The target is a helix-turn-helix protein from Butyrivibrio.

Target sequence: MADTPLTKQLRMLRKRHHYTQKKVSDYIGTTRANYSHYETGITIPSNDILNKLSILYEVPLMHLIKLSAVSKKEELEKLKQGGFDGLFIDNPMSSSLDPLYLEFINNCPEMSDRELKEWMEPEDLELIYYYHQLSPQNKNMATEMVRLIVRNNRNTNE

Its binding site is a mostly polar surface of helices and connecting loops, where charged side chains stand among threonines, a serine and a glutamine. The binder is a 76-residue minibinder with two helices.

Starting binder sequence: SLLAYLIRMLRRKEREYERVDRKYERVIREYDASPGDPARTEELYEEGMSLEDILDRIAVQMHFIKILIAIVEANQ

Folding the sequences together gives this model.
């Protein structure tokens, strides 16, 4: 999920107070994982949660409520424009710009049948079987989903 | 199947999250015990912040995988 004005502010306020996510979650009465979801934008905090955070972080409640409203409006605009494109987080680079993919395509015609079999895993055959049954639009969507997953793995050293 | 692959990916991310979360819990437990050495306390805080960043990234990845699973199920 993309950062919003609210998620940025919550992280900044917590770090300014030198609090851990554990400390904040204990204060507001939730798990650390649930509080993390507020800071990543996975979950939108309720006004009751914002009130507790406003007290802990020593900021006006109305400031956080306004940031939450602005953040909701920005997310709605992205969803209206994006559809499935919104899931790919506005990626301007195509697969043609991925140097690892270009290297693979350049080498692929020279691979022997043995090299291809050694490169493939049993799960790859199942994926290919179902992939071939997809409409052209759904093939494109499936490819973009896989690219996103691979990019996230590279960014996290998976 | 694609669905089975995505579910397996989600399970791998969940296991990674749990491993990092256990390390985080140990670091924060020592931090909360107030070791008395300001340098050590700051080291624990910084390590905790680093682990929180990792956990947050994995949580977002799991969220995206869950969205992908829902899309695949809706198109069946």
């Amino acid at each position: 999920m993309a950062d919003t004005p609210l998620t940025k502010q919550l992280r900044m306020l917590r770090k300014r107070h030198h609090y851990t996510q554990k400390k904040v979650s204990d204060y507001i009465g939730t798990t650390r994982a649930n509080y993390s979801h507020y800071e990543t934008g996975i979950t939108i905090p309720s006004n009751d949660i914002l009130n507790k955070l406003s007290i802990l972080y020593e900021v006006p409640l109305m400031h956080l409520i306004k940031l939450s409203a602005v953040s909701k409006k920005e997310e709605l605009e992205k969803l209206k424009q994006g559809g499935f494109d919104g899931l790919f987080i506005d990626n301007p680079m195509s697969s043609s710009l991925d140097p690892l993919y270009l290297e693979f395509i350049n080498n692929c015609p020279e691979m022997s049948d043995r090299e291809l079999k050694e490169w493939m895993e049993p799960e790859d055959l199942e994926l290919i079987y179902y992939y071939h049954q997809l409409s052209p639009q759904n093939k494109n969507m499936a490819t973009e989903m896989v690219r996103l997953i691979v990019r996230n793995n590279r960014n996290t050293n998976e | 199947s694609l669905l089975a692959y995505l579910i397996r990916m989600l399970r791998r991310k969940e296991r990674e999250y749990e491993r990092v979360d256990r390390k985080y819990e140990r670091v924060i437990r020592e931090y909360d015990a107030s070791p008395g050495d300001p340098a050590r306390t700051e080291e624990l805080y910084e390590e905790g912040m680093s682990l929180e960043d990792i956990l947050d990234r994995i949580a977002v990845q799991m969220h995206f995988i869950k969205i992908l699973i829902a899309i695949v199920e809706a198109n069946q």

Binder helix 1 lies against target T20, K22 and R32, while helix 2 runs from target H18 past R14 and Q21 to S36, T40 and I42. All structures and outcomes here come from computational prediction, and none is measured in an experiment. Each design is made from, and compared with, the template, meaning the best design so far.

We begin with S to A at position 50, which leaves predicted binding about the same. Neither side chain keeps a contact with the target from this spot on helix 2, so removing the hydroxyl breaks no interface bond, although the binder settles differently.

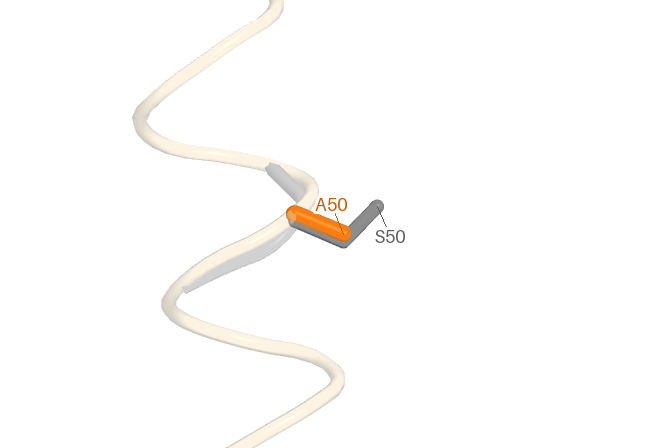
S to A at position 50, with the old side chain gray and the new one orange; target residues, blue in the close-ups, are too distant to appear here. Throughout, dashed lines are the polar contacts of just the one model drawn; the text goes by what most predictions agree on, which may be fewer bonds.

Next come two swaps on helix 1, Y to R at position 17 and Y to Q at position 24. Predicted binding is much weaker. In the template, Y17 hydrogen-bonds to target R32, while Y24 rests against target K22 and R32 and hydrogen-bonds to the K22 backbone. The variant cannot be placed reliably on the target. An arginine facing an arginine could be at fault, as could the lost ring at position 24.

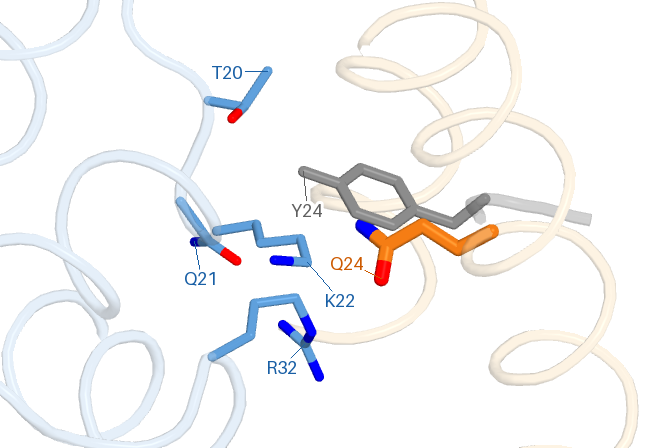
Y to Q at position 24, with target T20, Q21, K22 and R32.

Pairing S to M at position 1 with E to H at position 52 makes predicted binding far weaker. Binder S1 has no lasting partner, but E52 forms a salt bridge with target R14, lies against target Q21 and hydrogen-bonds to its backbone. No dependable complex emerges. Histidine lacks the negative charge that suits R14, making it the likelier cause, though the swaps are not separated.

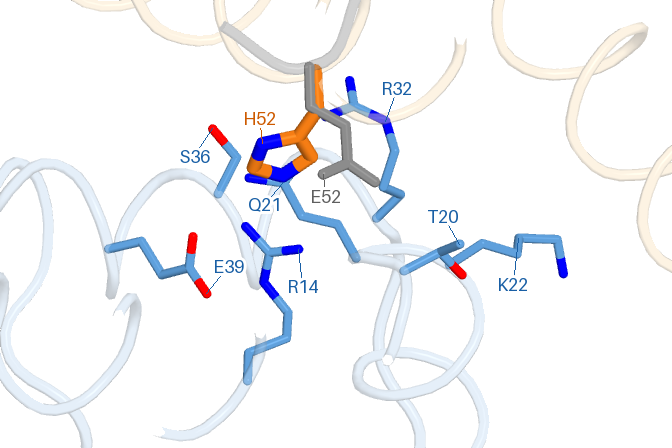
E to H at position 52, overlaid on the template's pose, near target R14, T20 and Q21.

With L to Y at position 2 and A to R at position 59, computed binding is again much weaker. Position 2 stays out of contact. Binder A59 only grazes target I42, whereas the long arginine reaches target H37 and the binder moves. There may be little room at position 59, but either swap could contribute.

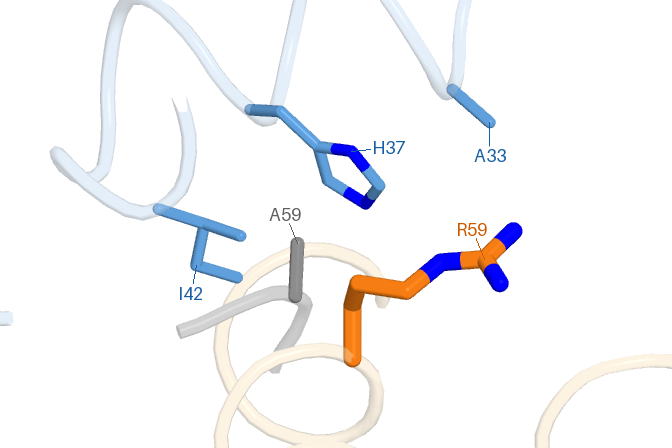
A to R at position 59, with target A33, H37 and I42.

The next design combines I to E at position 28 with N to L at position 75, and predicted binding holds level. Like the isoleucine, the glutamate lies against target T20 and K22, and it adds a hydrogen bond to T20 as the binder readjusts. Position 75 engages nothing on the target. A new hydrogen bond need not be a net gain, perhaps because a polar group must shed water to form it.

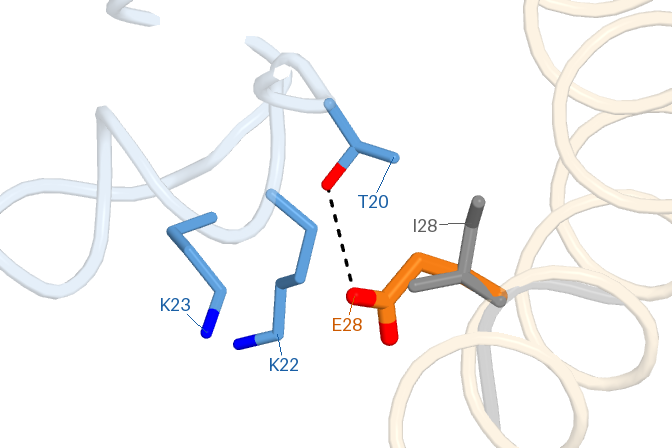
I to E at position 28, with the template overlaid on the new pose, near target T20, K22 and K23.

Swapping R to K at position 57 makes no real difference to predicted binding. The positive charge is preserved, and although the binder sits differently, neither residue holds on to the target.

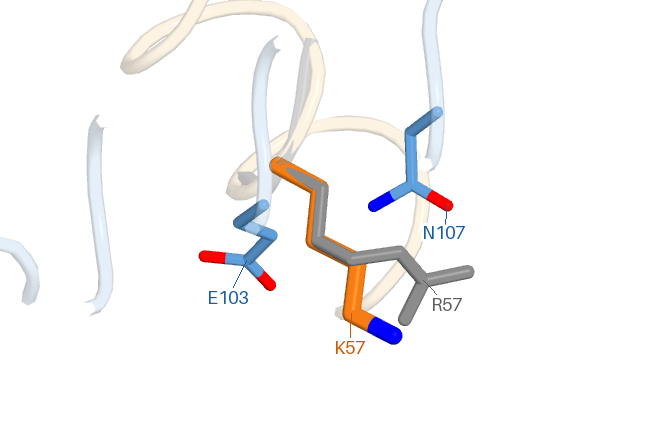
R to K at position 57, with the template overlaid on the new pose, near target E103 and N107.

The reverse exchange on helix 1, K to R at position 13, is also neutral for predicted binding. Again the placement changes without either side chain finding a regular partner. The starting design remains the template.

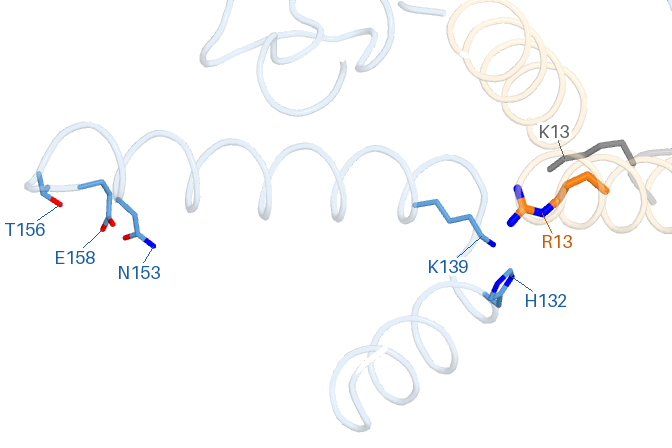
K to R at position 13, with target H132, K139, N153, T156 and E158.

Now take Y to R at position 24 alone: predicted binding is far weaker. The tyrosine's packing against target K22 and R32 and its backbone hydrogen bond give way to a complex too uncertain to interpret. An aromatic ring can lie along lysine and arginine side chains, whereas another positive charge would probably repel them.

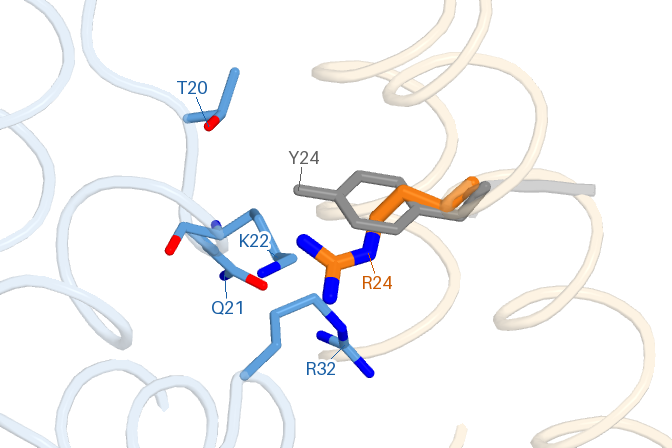
Y to R at position 24, overlaid on the template's pose, with target T20, Q21, K22 and R32.

D to E at position 56, together with A to V at position 59, greatly weakens predicted binding. Binder D56 hydrogen-bonds to target Q21 and S36 and touches T40, despite the like charge of target E39 nearby. Binder A59 just reaches target I42. Both swaps add bulk, which suggests crowding, but without a trustworthy arrangement for the variant we cannot single out either.

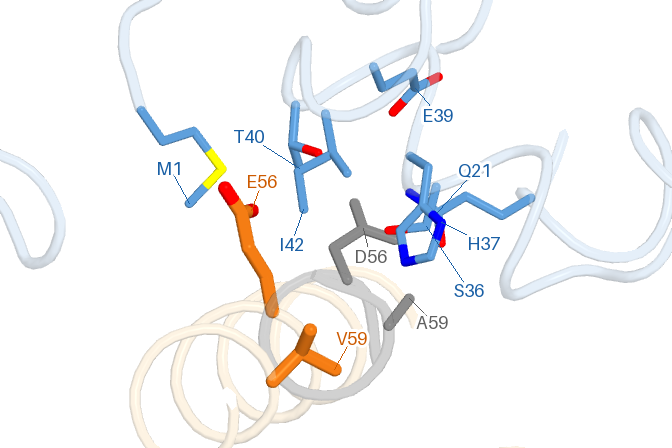
D to E at position 56 and A to V at position 59, with target Q21, S36, E39, T40 and I42.

After Y to H at position 45, predicted binding is weaker. The tyrosine covers target H18 and T20; histidine keeps H18 and hydrogen-bonds to its backbone, but lets go of T20. As the binder moves, its Y31 also leaves T20, its E52 meets that threonine, and its D53 forms a salt bridge with target K15. These gains apparently fail to make up for a smaller, more polar ring.

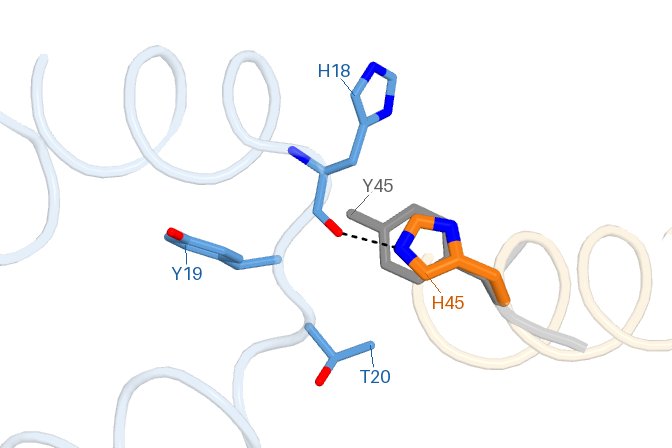
Y to H at position 45, with the template overlaid on the new pose, near target H18, Y19 and T20.

Changing L to R at position 2 makes predicted binding stronger. Neither residue has a persistent contact with the target, and the repositioned binder loses the hydrogen bond from its E42 to target H18. The contacts do not explain the gain. This design becomes the template, so R2 is carried forward.

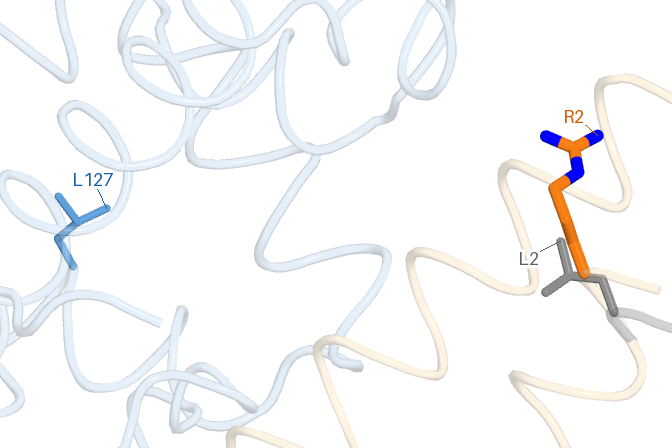
L to R at position 2, with target L127.

Y to W at position 45 plus E to R at position 52 leaves predicted binding much weaker. The ring against target H18 and T20 grows, and the acid that paired with target R14 becomes a positive residue. Repulsion from R14 is a plausible cause, but the binder has no clear placement, and tryptophan's own effect remains unknown.

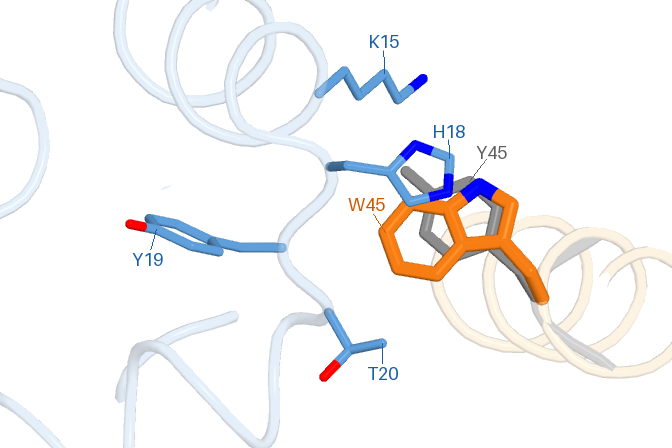
Y to W at position 45, overlaid on the template's pose, with target K15, H18, Y19 and T20.

Consider Y to Q at position 45 with D to H at position 56. Computed binding is far weaker. One swap removes the aromatic surface over target H18 and T20, and the other puts a ring where a short acid bonded to target Q21 and S36. Either might explain why no reliable bound structure results.

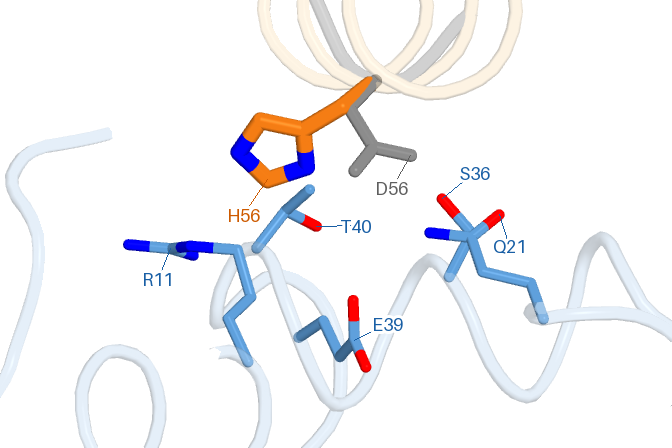
D to H at position 56, overlaid on the template's pose, with target Q21, S36, E39 and T40.

For Y to F at position 45, predicted binding is essentially unchanged. Phenylalanine covers target H18 and T20 just as tyrosine does, which suggests that the ring matters and the hydroxyl is dispensable. The template keeps Y45.

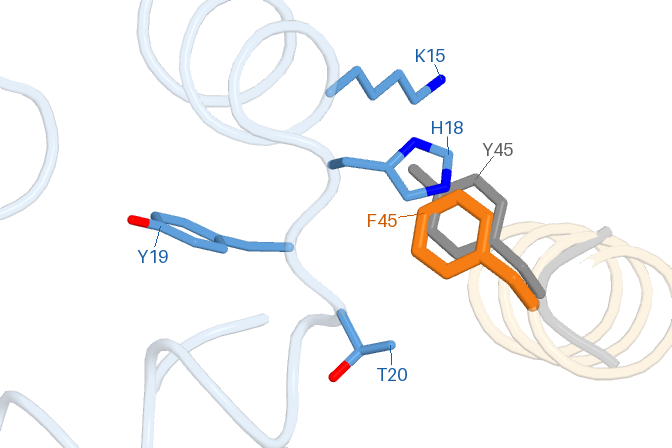
Y to F at position 45, with target K15, H18, Y19 and T20.

Another aromatic exchange, Y to W at position 24, gives much weaker predicted binding. Tryptophan still lies against target K22 and R32 but lacks the hydrogen bond to the K22 backbone. The binder moves, breaking its D21 salt bridge to target R32, its Y31 contact with target T20, and a contact the template makes between I71 and target F84. Binder E42, E52 and L55 pick up target H18, T20 and R32, respectively, without compensating. Here tyrosine's shape and hydroxyl both seem to matter.

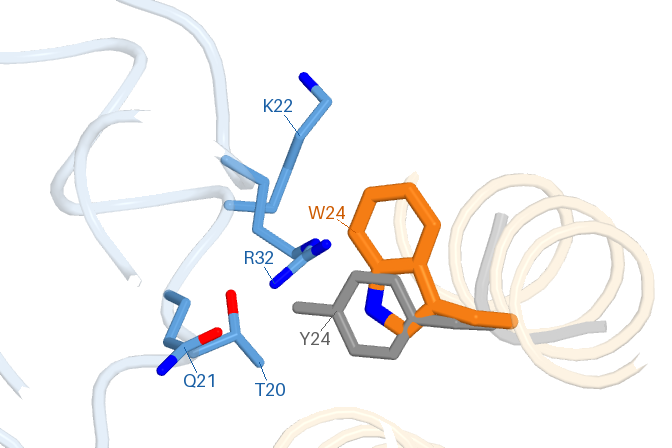
Y to W at position 24, with target T20, Q21, K22 and R32.

When Y to L at position 24 joins M to Y at position 49, predicted binding is far weaker. Leucine retains target R32 but loses both the packing and the hydrogen bond at K22. Binder position 49, touching target K15 in this template, now reaches R14 too. In the altered arrangement, binder E42 bonds to target H18 and binder Y45 engages target Y19, while binder I71 leaves target F84. Blaming the loss of Y24 fits the earlier designs, although Y49 may contribute.

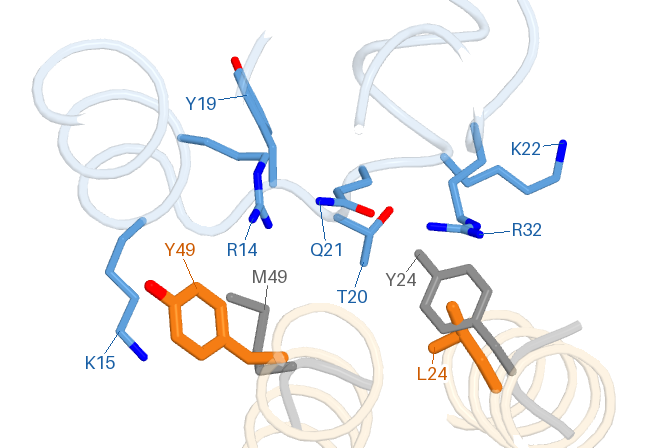
Y to L at position 24 and M to Y at position 49, with target R14, K15, K22 and R32.

E to Q at position 14 comes with G to L at position 48, and predicted binding is stronger. Position 14 has no settled target partner before or after, while L48 brushes target T20, which glycine did not engage. Binder E42 regains its hydrogen bond to target H18, and binder Y31 slips off T20. Leucine favors a helix more than glycine does and may steady helix 2, but neither swap can be credited alone. Both pass into the new template.

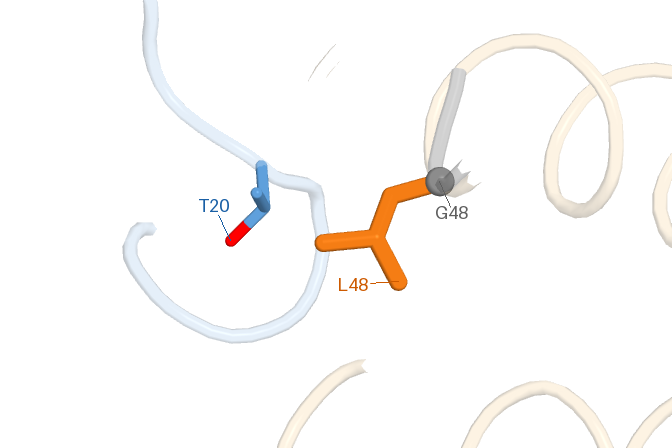
G to L at position 48, with target T20.

With Y to L at position 45, modelled binding becomes much weaker. Leucine only skims target H18 and T20, where the ring lay against both. The binder rearranges: its L48 settles on T20, its M49 moves from T20 to H18, its D53 pairs with target K15, and its E42 loses the bond to H18. Hydrophobicity alone apparently cannot replace a broad, flat ring.

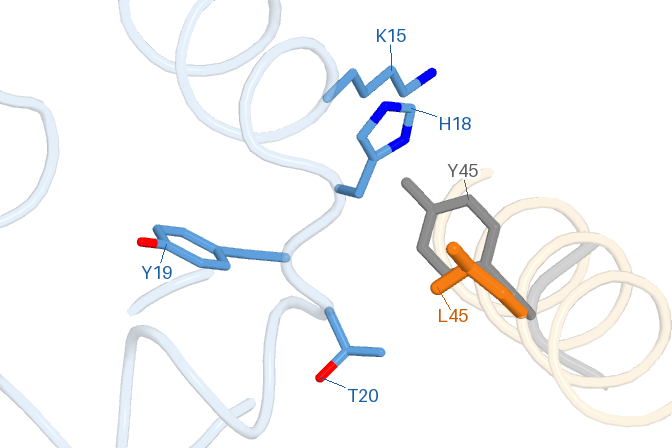
Y to L at position 45, with target K15, H18, Y19 and T20.

In the loop between the binder's helices, P to A at position 35 leaves predicted binding about where it was. Neither residue engages the target, and the swap is not kept.

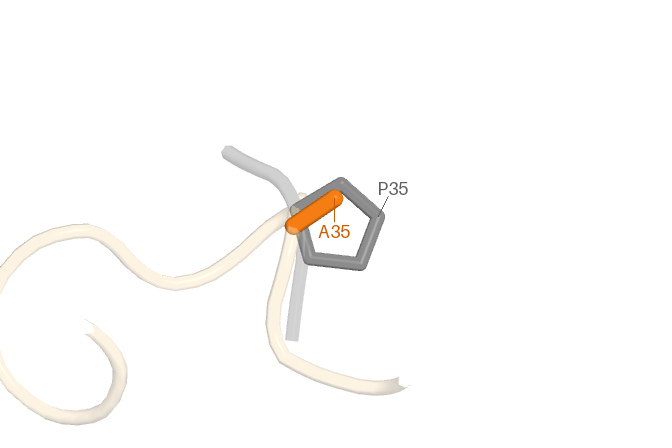
P to A at position 35, with no target residue near enough to draw.

The best design therefore carries L to R at position 2, E to Q at position 14 and G to L at position 48. Its predicted binding is far stronger than that of the start, and its interface is modelled with confidence.

Final binder sequence: SRLAYLIRMLRRKQREYERVDRKYERVIREYDASPGDPARTEELYEELMSLEDILDRIAVQMHFIKILIAIVEANQ

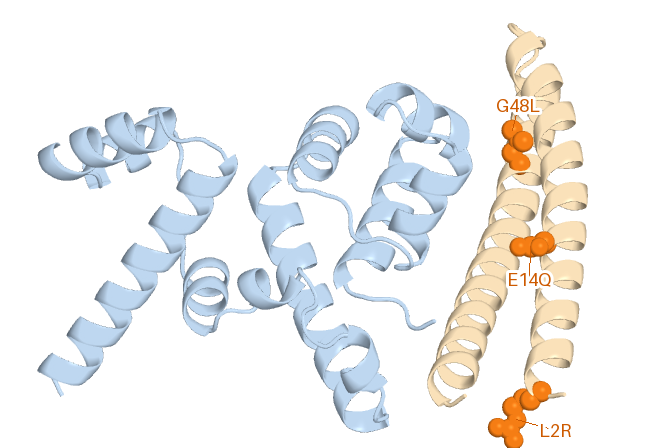
The final complex, with the target pale blue, the binder pale orange and the side chains that differ from the start as orange spheres.

What does this target want from a binder? On helix 1, the predictions favor tyrosine at position 24, with its ring against target K22 and R32 and a hydrogen bond to the K22 backbone. Binder Y17 and D21 supply further polar partners for R32, though neither is tested alone. Position 28 appears to accept isoleucine or glutamate against target T20 and K22.

On helix 2, they favor tyrosine or phenylalanine at position 45 over target H18 and T20, glutamate at position 52 for target R14 and Q21, and aspartate at position 56 for target Q21 and S36, with a small residue at position 59. The evidence for those last three positions comes only from paired swaps. Farther along, binder V60 meets target M1 and T40, H63 meets target I42, and I71 meets target F84.

The predictions argue against replacing Y24, even with tryptophan, and against histidine or leucine at position 45. More tentatively, they disfavor losing the acid at position 52 or adding bulk at positions 56 and 59. They favor leaving these central contacts intact and making changes outside them, as with R2 and the pair Q14 and L48.